# Side-chain requirements of a minibinder against pdtaR

The target was the putative transcriptional regulatory protein pdtaR from Planctomycetia.

Target sequence: MTKVLRIVVADDEPEIRDYFRRILPRFGHEVVGIAANGRELVDLCQREEPDLVITDIMMSELCGLEAVAEIRKTQRVPVIVVSSKDKPKNDSWGCVDEFLVKPIRSSDLQAAIQRVLSAV

Starting minibinder sequence: SYKEEFKKMLKKLFDPKLLEKIASFVAEKIKGKRFKKFDPGLAKELFKVFKEEKGKEPSEEDKDDLRYVLAVFIAKLIRRDKERRKKENQ

Modelled complex:
């Protein structure tokens, strides 16, 4: 059996948070935290020490990237970004392990999780 | 147009025949409306459109996919409307 991942999810849209809360358990994983903004994301990661973070940048563009950078000071957790915009041309989010553009298929999300796990 | 934009999002998830029906339904429902937030009733109506085209109820996975795409699209429309209003006030 594949290991059950403890996942923290962040997105400022409640229905998208609900989507992740429902789909990740179907992949066999546990959602241990759901954040609506970058501050909540940092706090949840500090408390829960998750195996994986899935986050939106557009919550607050600076807040999302800032949250990941802050988390990375104390934790070596893989990060998947799910964004409504294409990858930025610059290297401002080079600390992100996977970048997915909304909307995503559940199969695309599952595959991205497996890729991140394989690289770790 | 909203229909074409929504179809672009849907083509990753559903076959072309279902995609066309869903896109037409959403385009008609959003015609001339202002959005403040996601309407769960709209998702339920999409489940009916799915059933009409496929001849069976959507699976829980199908429902989640439909809710997700609708949520992403509505959020995009709300942001676009906000940006338009900011330009009109300048």
């Amino acid at each position: 059996m594949t290991k059950v991942l403890r996942i923290v999810v962040a997105d400022d849209e409640p229905e998208i948070r609900d989507y992740f809360r429902r789909i990740l358990p179907r992949f066999g994983h546990e959602v241990v935290g759901i954040a609506a903004n970058g501050r909540e994301l940092v706090d949840l990661c500090q408390r829960e020490e998750p195996d994986l973070v899935i986050t939106d940048i557009m919550m607050s563009e600076l807040c999302g990237l800032e949250a990941v950078a802050e988390i990375r000071k104390t934790q070596r957790v893989p990060v998947i970004v799910v964004s409504s915009k294409d990858k930025p041309k610059n290297d401002s989010w080079g600390c992100v392990d996977e970048f997915l553009v909304k909307p995503i298929r559940s199969s695309d999300l599952q595959a991205a999780i497996q890729r991140v796990l394989s690289a770790v | 147009s909203y229909k074409e934009e929504f179809k672009k999002m849907l083509k990753k998830l559903f076959d072309p025949k279902l995609l066309e029906k869903i896109a037409s339904f959403v385009a008609e429902k959003i015609k001339g409306k202002r959005f403040k937030k996601f309407d769960p009733g709209l998702a339920k109506e999409l489940f009916k459109v799915f059933k009409e085209e496929k001849g069976k109820e959507p699976s829980e996975e199908d429902k989640d996919d439909l809710r997700y795409v609708l949520a992403v699209f509505i959020a995009k429309l709300i942001r676009r409307d906000k940006e338009r209003r900011k330009k009109e006030n300048q």

All structures and effects on binding were computed rather than measured, and reflect a prediction model's assessment of the interface.

## Helix 4 and the binder's loops

The first mutant combined the binder mutations F38K and Y68V and was predicted to bind far more weakly than the starting design. In that design, the loop residue F38 lay against target E15, while Y68 on helix 4 nestled among target I16, Y19, P103 and I104. Valine probably could not fill this hydrophobic patch, although the mutations were not separated and the mutant could not be placed reliably on the target. The starting design remained the parent, meaning the best design so far and the basis of the next mutant.

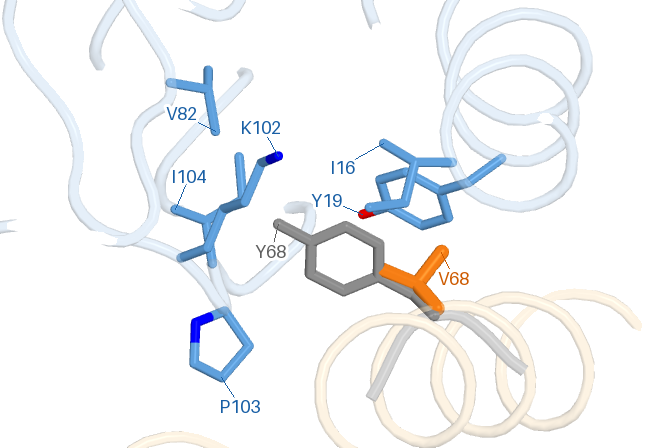
Binder mutation Y68V, laid onto the parent's pose near target I16, Y19, P103 and I104, with the old side chain in gray, the new one in orange and target residues in blue. Here and below, any dashes link polar atoms that lie close in one sampled model; the text follows the consensus of the predictions, so the two can differ.

Computed binding also went down with R67E and Y68E, and the pair was discarded. On helix 4, R67 had sat close to the similarly charged target R22, so glutamate might have relieved a repulsion. Any such benefit was apparently outweighed by putting a charge in place of the tyrosine ring, though the mutant's binding mode was too uncertain to confirm this.

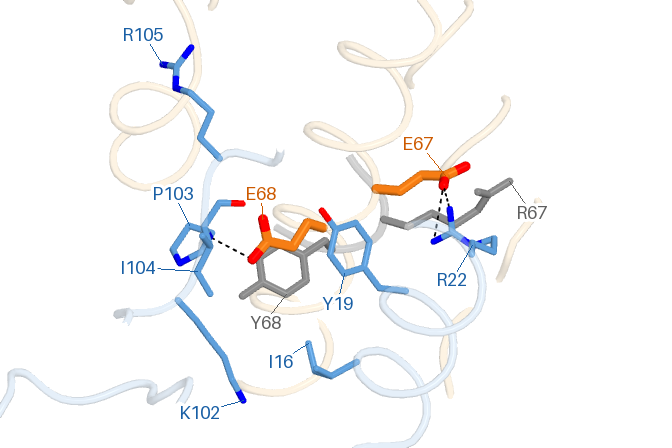
Binder mutations R67E and Y68E with target I16, Y19, R22, P103 and I104.

The loop mutations F14D and F38R left predicted binding essentially unchanged and were not kept. F14 had only grazed target R105, and the aspartate made no lasting contact. R38 replaced the packing of phenylalanine against target E15 with salt bridges to target E15 and D18. A positive charge thus seemed acceptable here, which pointed to Y68V as the likelier cause of the first mutant's decline.

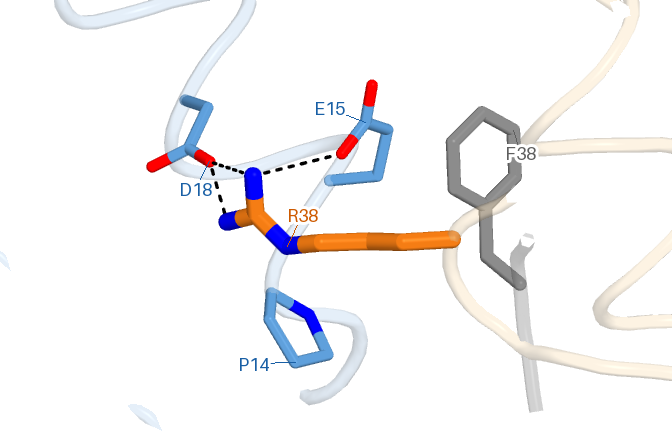
Binder mutation F38R beside target P14, E15 and D18.

Y68D alone was predicted to destabilize the complex severely. No dependable pose emerged, but this mutant isolated the importance of position 68. Aspartate is short and costly to strip of water, and was probably a poor substitute for a ring that reached from target I16 and Y19 across to P103 and I104.

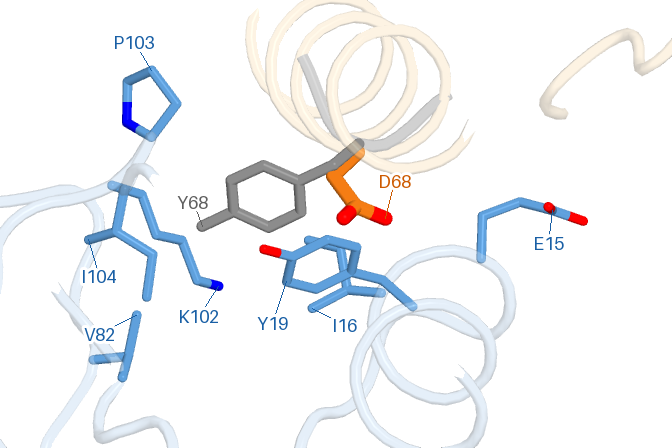
Binder mutation Y68D, laid onto the parent's pose among target I16, Y19, P103 and I104.

The Y68W mutant was expected to be a weaker binder too, though the loss was smaller than with aspartate. Tryptophan preserved an aromatic ring for the same patch, yet the binder's placement became uncertain. The site therefore appeared to select for the size and shape of tyrosine, and perhaps its hydroxyl group. Y68 was retained.

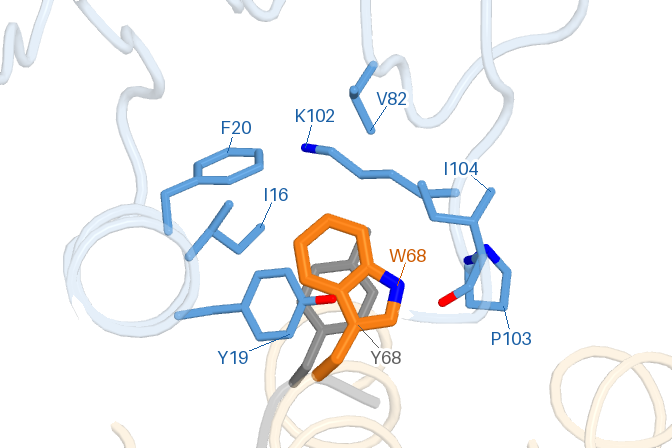
Binder mutation Y68W with target I16, Y19, F20, P103 and I104.

Predicted binding was greatly reduced by A71K, about one turn further along helix 4, and the parent stood. The alanine had made only glancing contact with target E15 and I16. Lysine might in principle have paired with that glutamate, but no well-defined complex was obtained, suggesting that there was too little room for a long side chain.

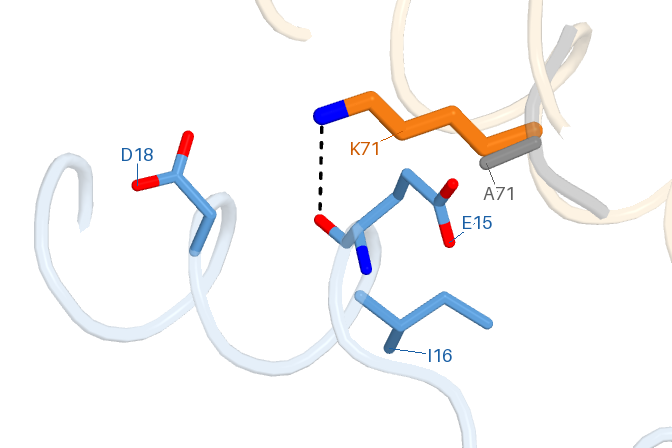
Binder mutation A71K next to target E15, I16 and D18.

## Helix 1 and the periphery of the interface

With M9L on helix 1, computed binding stayed about the same. Leucine rested on target P103 as methionine had, and binder V72 gained contact with the same proline. Either hydrophobic side chain seemed adequate, and the parent kept M9.

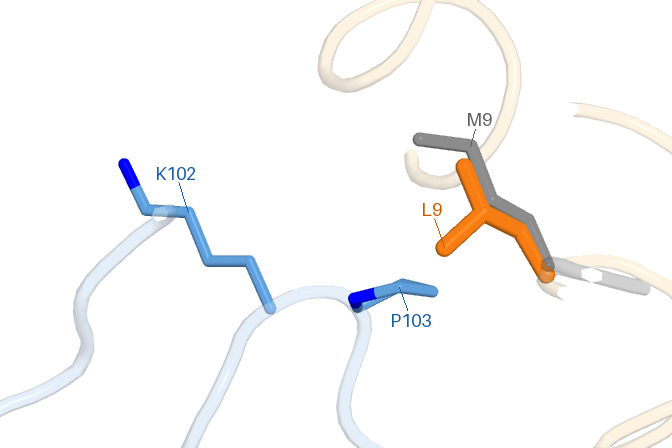
Binder mutation M9L beside target K102 and P103.

The loop charge reversal K56E made no appreciable difference to predicted binding and was set aside. Neither residue engaged the target consistently. Elsewhere, binder R79 gained a hydrogen bond to the backbone of target M58, while those from binder K12 to target R105 and from binder E61 to target S106 were lost.

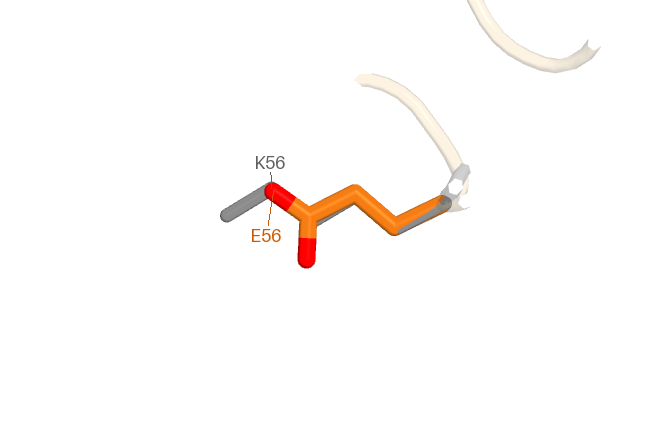
Binder mutation K56E, with the parent laid onto the mutant's pose and no target residue near enough to draw.

E60K, on helix 4, was likewise neutral for computed binding and was not adopted. The glutamate had just brushed target R26, whereas lysine had no regular partner, and the hydrogen bond from binder E61 to target S106 again disappeared. Neither interaction seemed to contribute much.

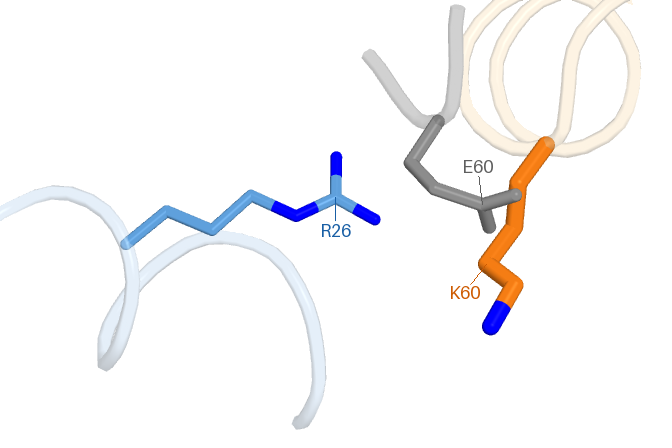
Binder mutation E60K near target R26.

The K54Y mutant was predicted to bind more tightly and became the new parent. Position 54, on helix 3, had no persistent contact with the target before or after, so direct contacts did not explain the gain. Elsewhere, binder K12 and V72 settled against target P103 and binder D65 formed a hydrogen bond to target Y19, while binder E61 lost its bond to target S106. Tyrosine may have acted indirectly, by altering how the helices sat together.

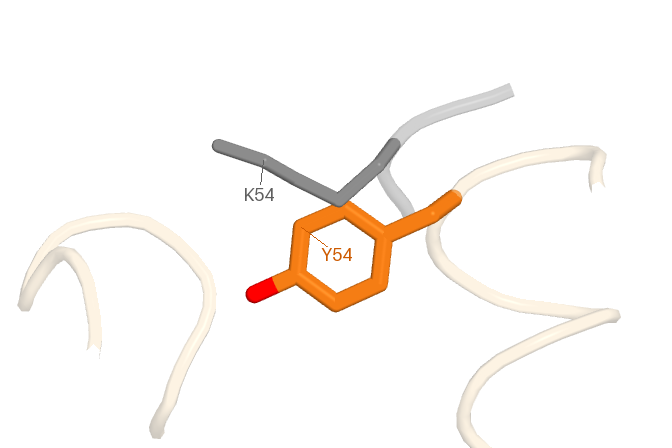
Binder mutation K54Y, with no target residue close enough to be shown.

## The target-facing side of helix 4 and its surroundings

Introduced together on helix 4, A75Y and K76E improved predicted binding, and both were carried forward. A75 had touched only target E13, whereas tyrosine lay against target E13 and E15 and formed a hydrogen bond to E15. A tyrosine can cover the aliphatic part of a glutamate while donating a hydrogen bond, which plausibly suited this acidic edge. K76 had made no stable contact and E76 only skimmed target S84, while a hydrogen bond from binder K12 to the backbone of target P103 was lost. The contacts suggested a larger role for Y75, but neither mutation was tested alone.

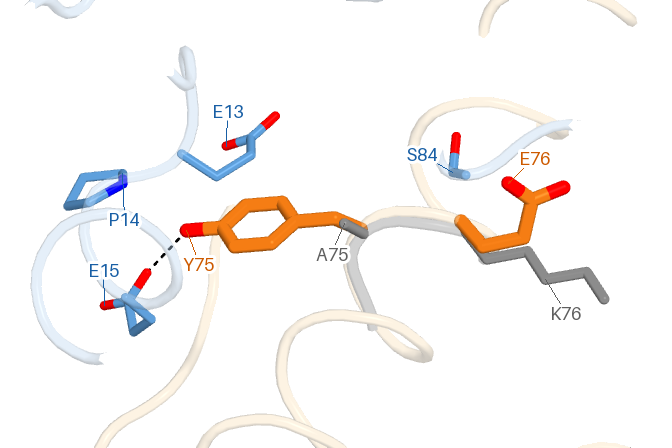
Binder mutations A75Y and K76E with target E13, P14, E15 and S84.

Computed binding held roughly level with E83D, which was not retained. This mutation shortened an acidic side chain far along helix 4, where neither version maintained contact with the target.

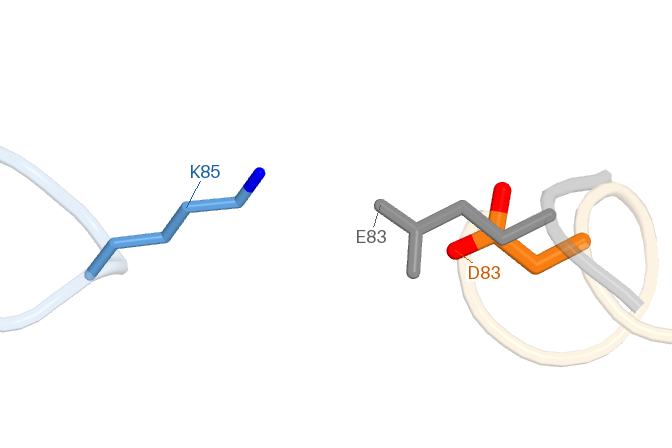
Binder mutation E83D in the vicinity of target K85.

The double mutant carrying Y68I and V69F was expected to be a much weaker binder and was rejected. In the parent, Y68 covered its hydrophobic patch and by now also formed a hydrogen bond to the backbone of target I104. Isoleucine reached only target I16 and Y19. F69 kept the contact of valine with target P103 and added I104, but hydrogen bonds from binder D65 to target Y19 and from binder R79 to target S84 vanished. Dividing the patch between two nonpolar residues apparently could not replace the tyrosine, although the bulk of F69 may have done harm of its own.

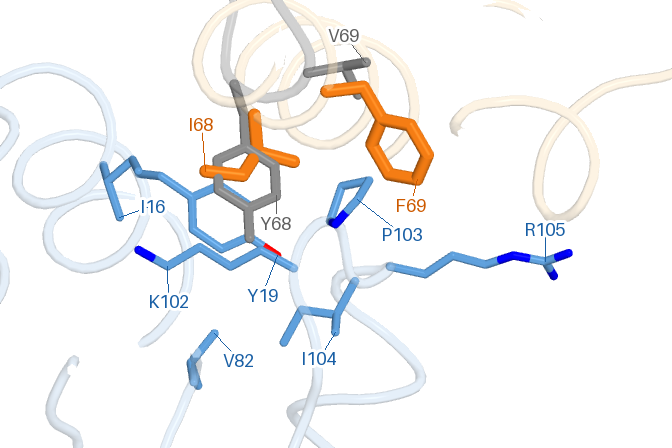
Binder mutations Y68I and V69F against target I16, Y19, P103 and I104.

## Helix 2 and the middle of helix 4

L19A, on binder helix 2, was predicted to stabilize the complex and joined K54Y, A75Y and K76E in the parent. Neither leucine nor alanine had a sustained contact with the target. Binder K12 regained its hydrogen bond to the backbone of target P103, while binder A71 drew away from target E15 and binder R79 lost its bond to target S84. These mixed changes offered no clear explanation for the gain.

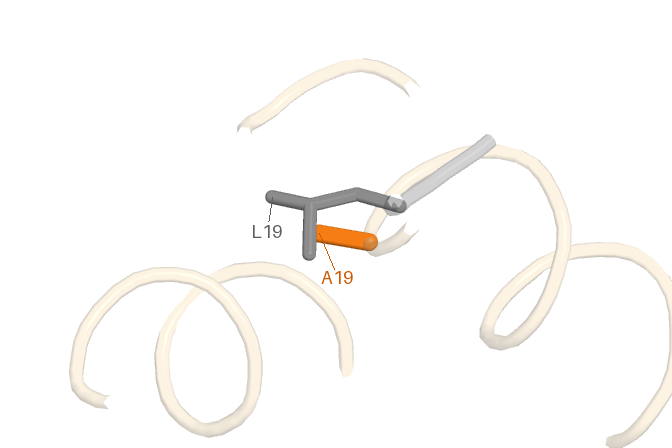
Binder mutation L19A, with no target residue within drawing range.

Predicted binding fell with V69A, so valine was kept. V69 had leaned on target P103, which the shorter alanine hardly reached. Hydrogen bonds from binder D65 to target Y19 and from binder Y68 to the backbone of target I104 were lost, although binder E61 recovered its bond to target S106. Valine may therefore have both covered the proline and helped to position its own neighbours on helix 4.

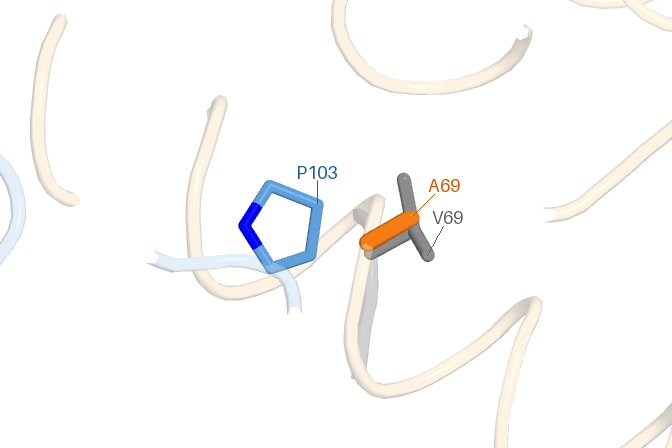
Binder mutation V69A beside target P103.

The A71R mutant was predicted to bind far more weakly and was dropped. Alanine had lain at the limit of contact with target E15 and I16, and with arginine the binder had no trustworthy placement. The resemblance to A71K suggested that the sparse contacts of alanine marked a narrow gap, although the effects of length and positive charge could not be separated.

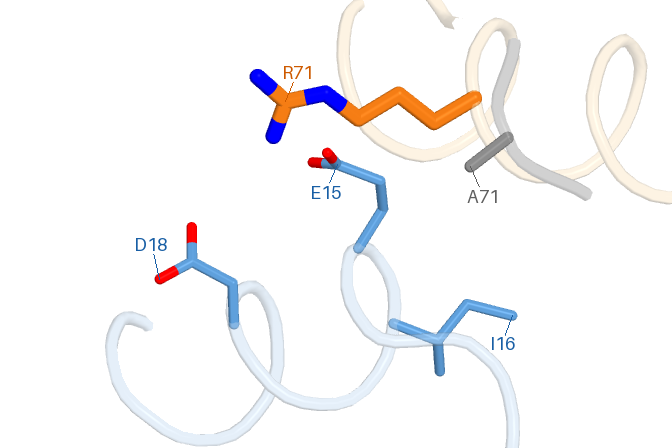
Binder mutation A71R next to target E15, I16 and D18.

## The interface as a whole

The best design carried L19A, K54Y, A75Y and K76E. Its interface was modelled with confidence, and it was predicted to bind far more tightly than the starting design.

Final sequence: SYKEEFKKMLKKLFDPKLAEKIASFVAEKIKGKRFKKFDPGLAKELFKVFKEEYGKEPSEEDKDDLRYVLAVFIYELIRRDKERRKKENQ

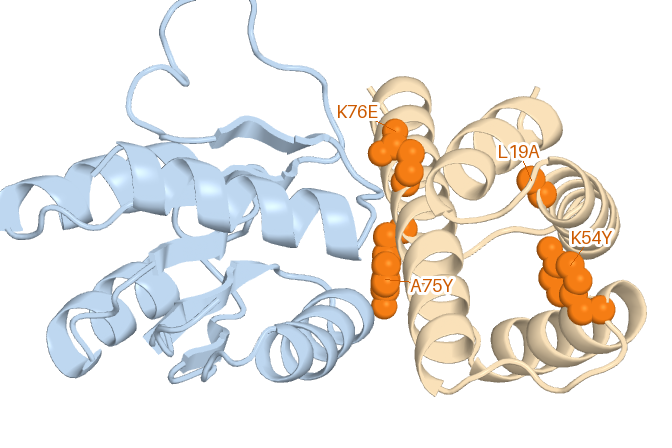
The whole final complex, with the target in pale blue, the binder in pale orange and side chains that differ from the start as orange spheres.

The predictions favored a binder that covered the target's hydrophobic patch of I16, Y19, P103 and I104 with a tyrosine at position 68, hydrogen-bonded to the backbone of target I104. Medium-sized nonpolar side chains at binder positions 9, 13, 69 and 72 surrounded target P103, and binder K12 bonded to the nearby target backbone. At the polar rim, binder D64 formed salt bridges with target R22 and R26, and binder D65 bonded to target Y19, though neither aspartate was varied. Beside target E13 and E15, the favored design carried Y75, introduced together with E76. Away from the contact surface, tyrosine was preferred at binder position 54 and alanine at 19, for reasons that remained unclear.

The predictions disfavored every mutant that replaced Y68, whether with an acidic, aliphatic or larger aromatic residue, as well as trimming V69 to alanine or placing a long, basic side chain at position 71. Above all, they favored a close-fitting helix 4, with tyrosine at 68, valine at 69 and a small residue at 71.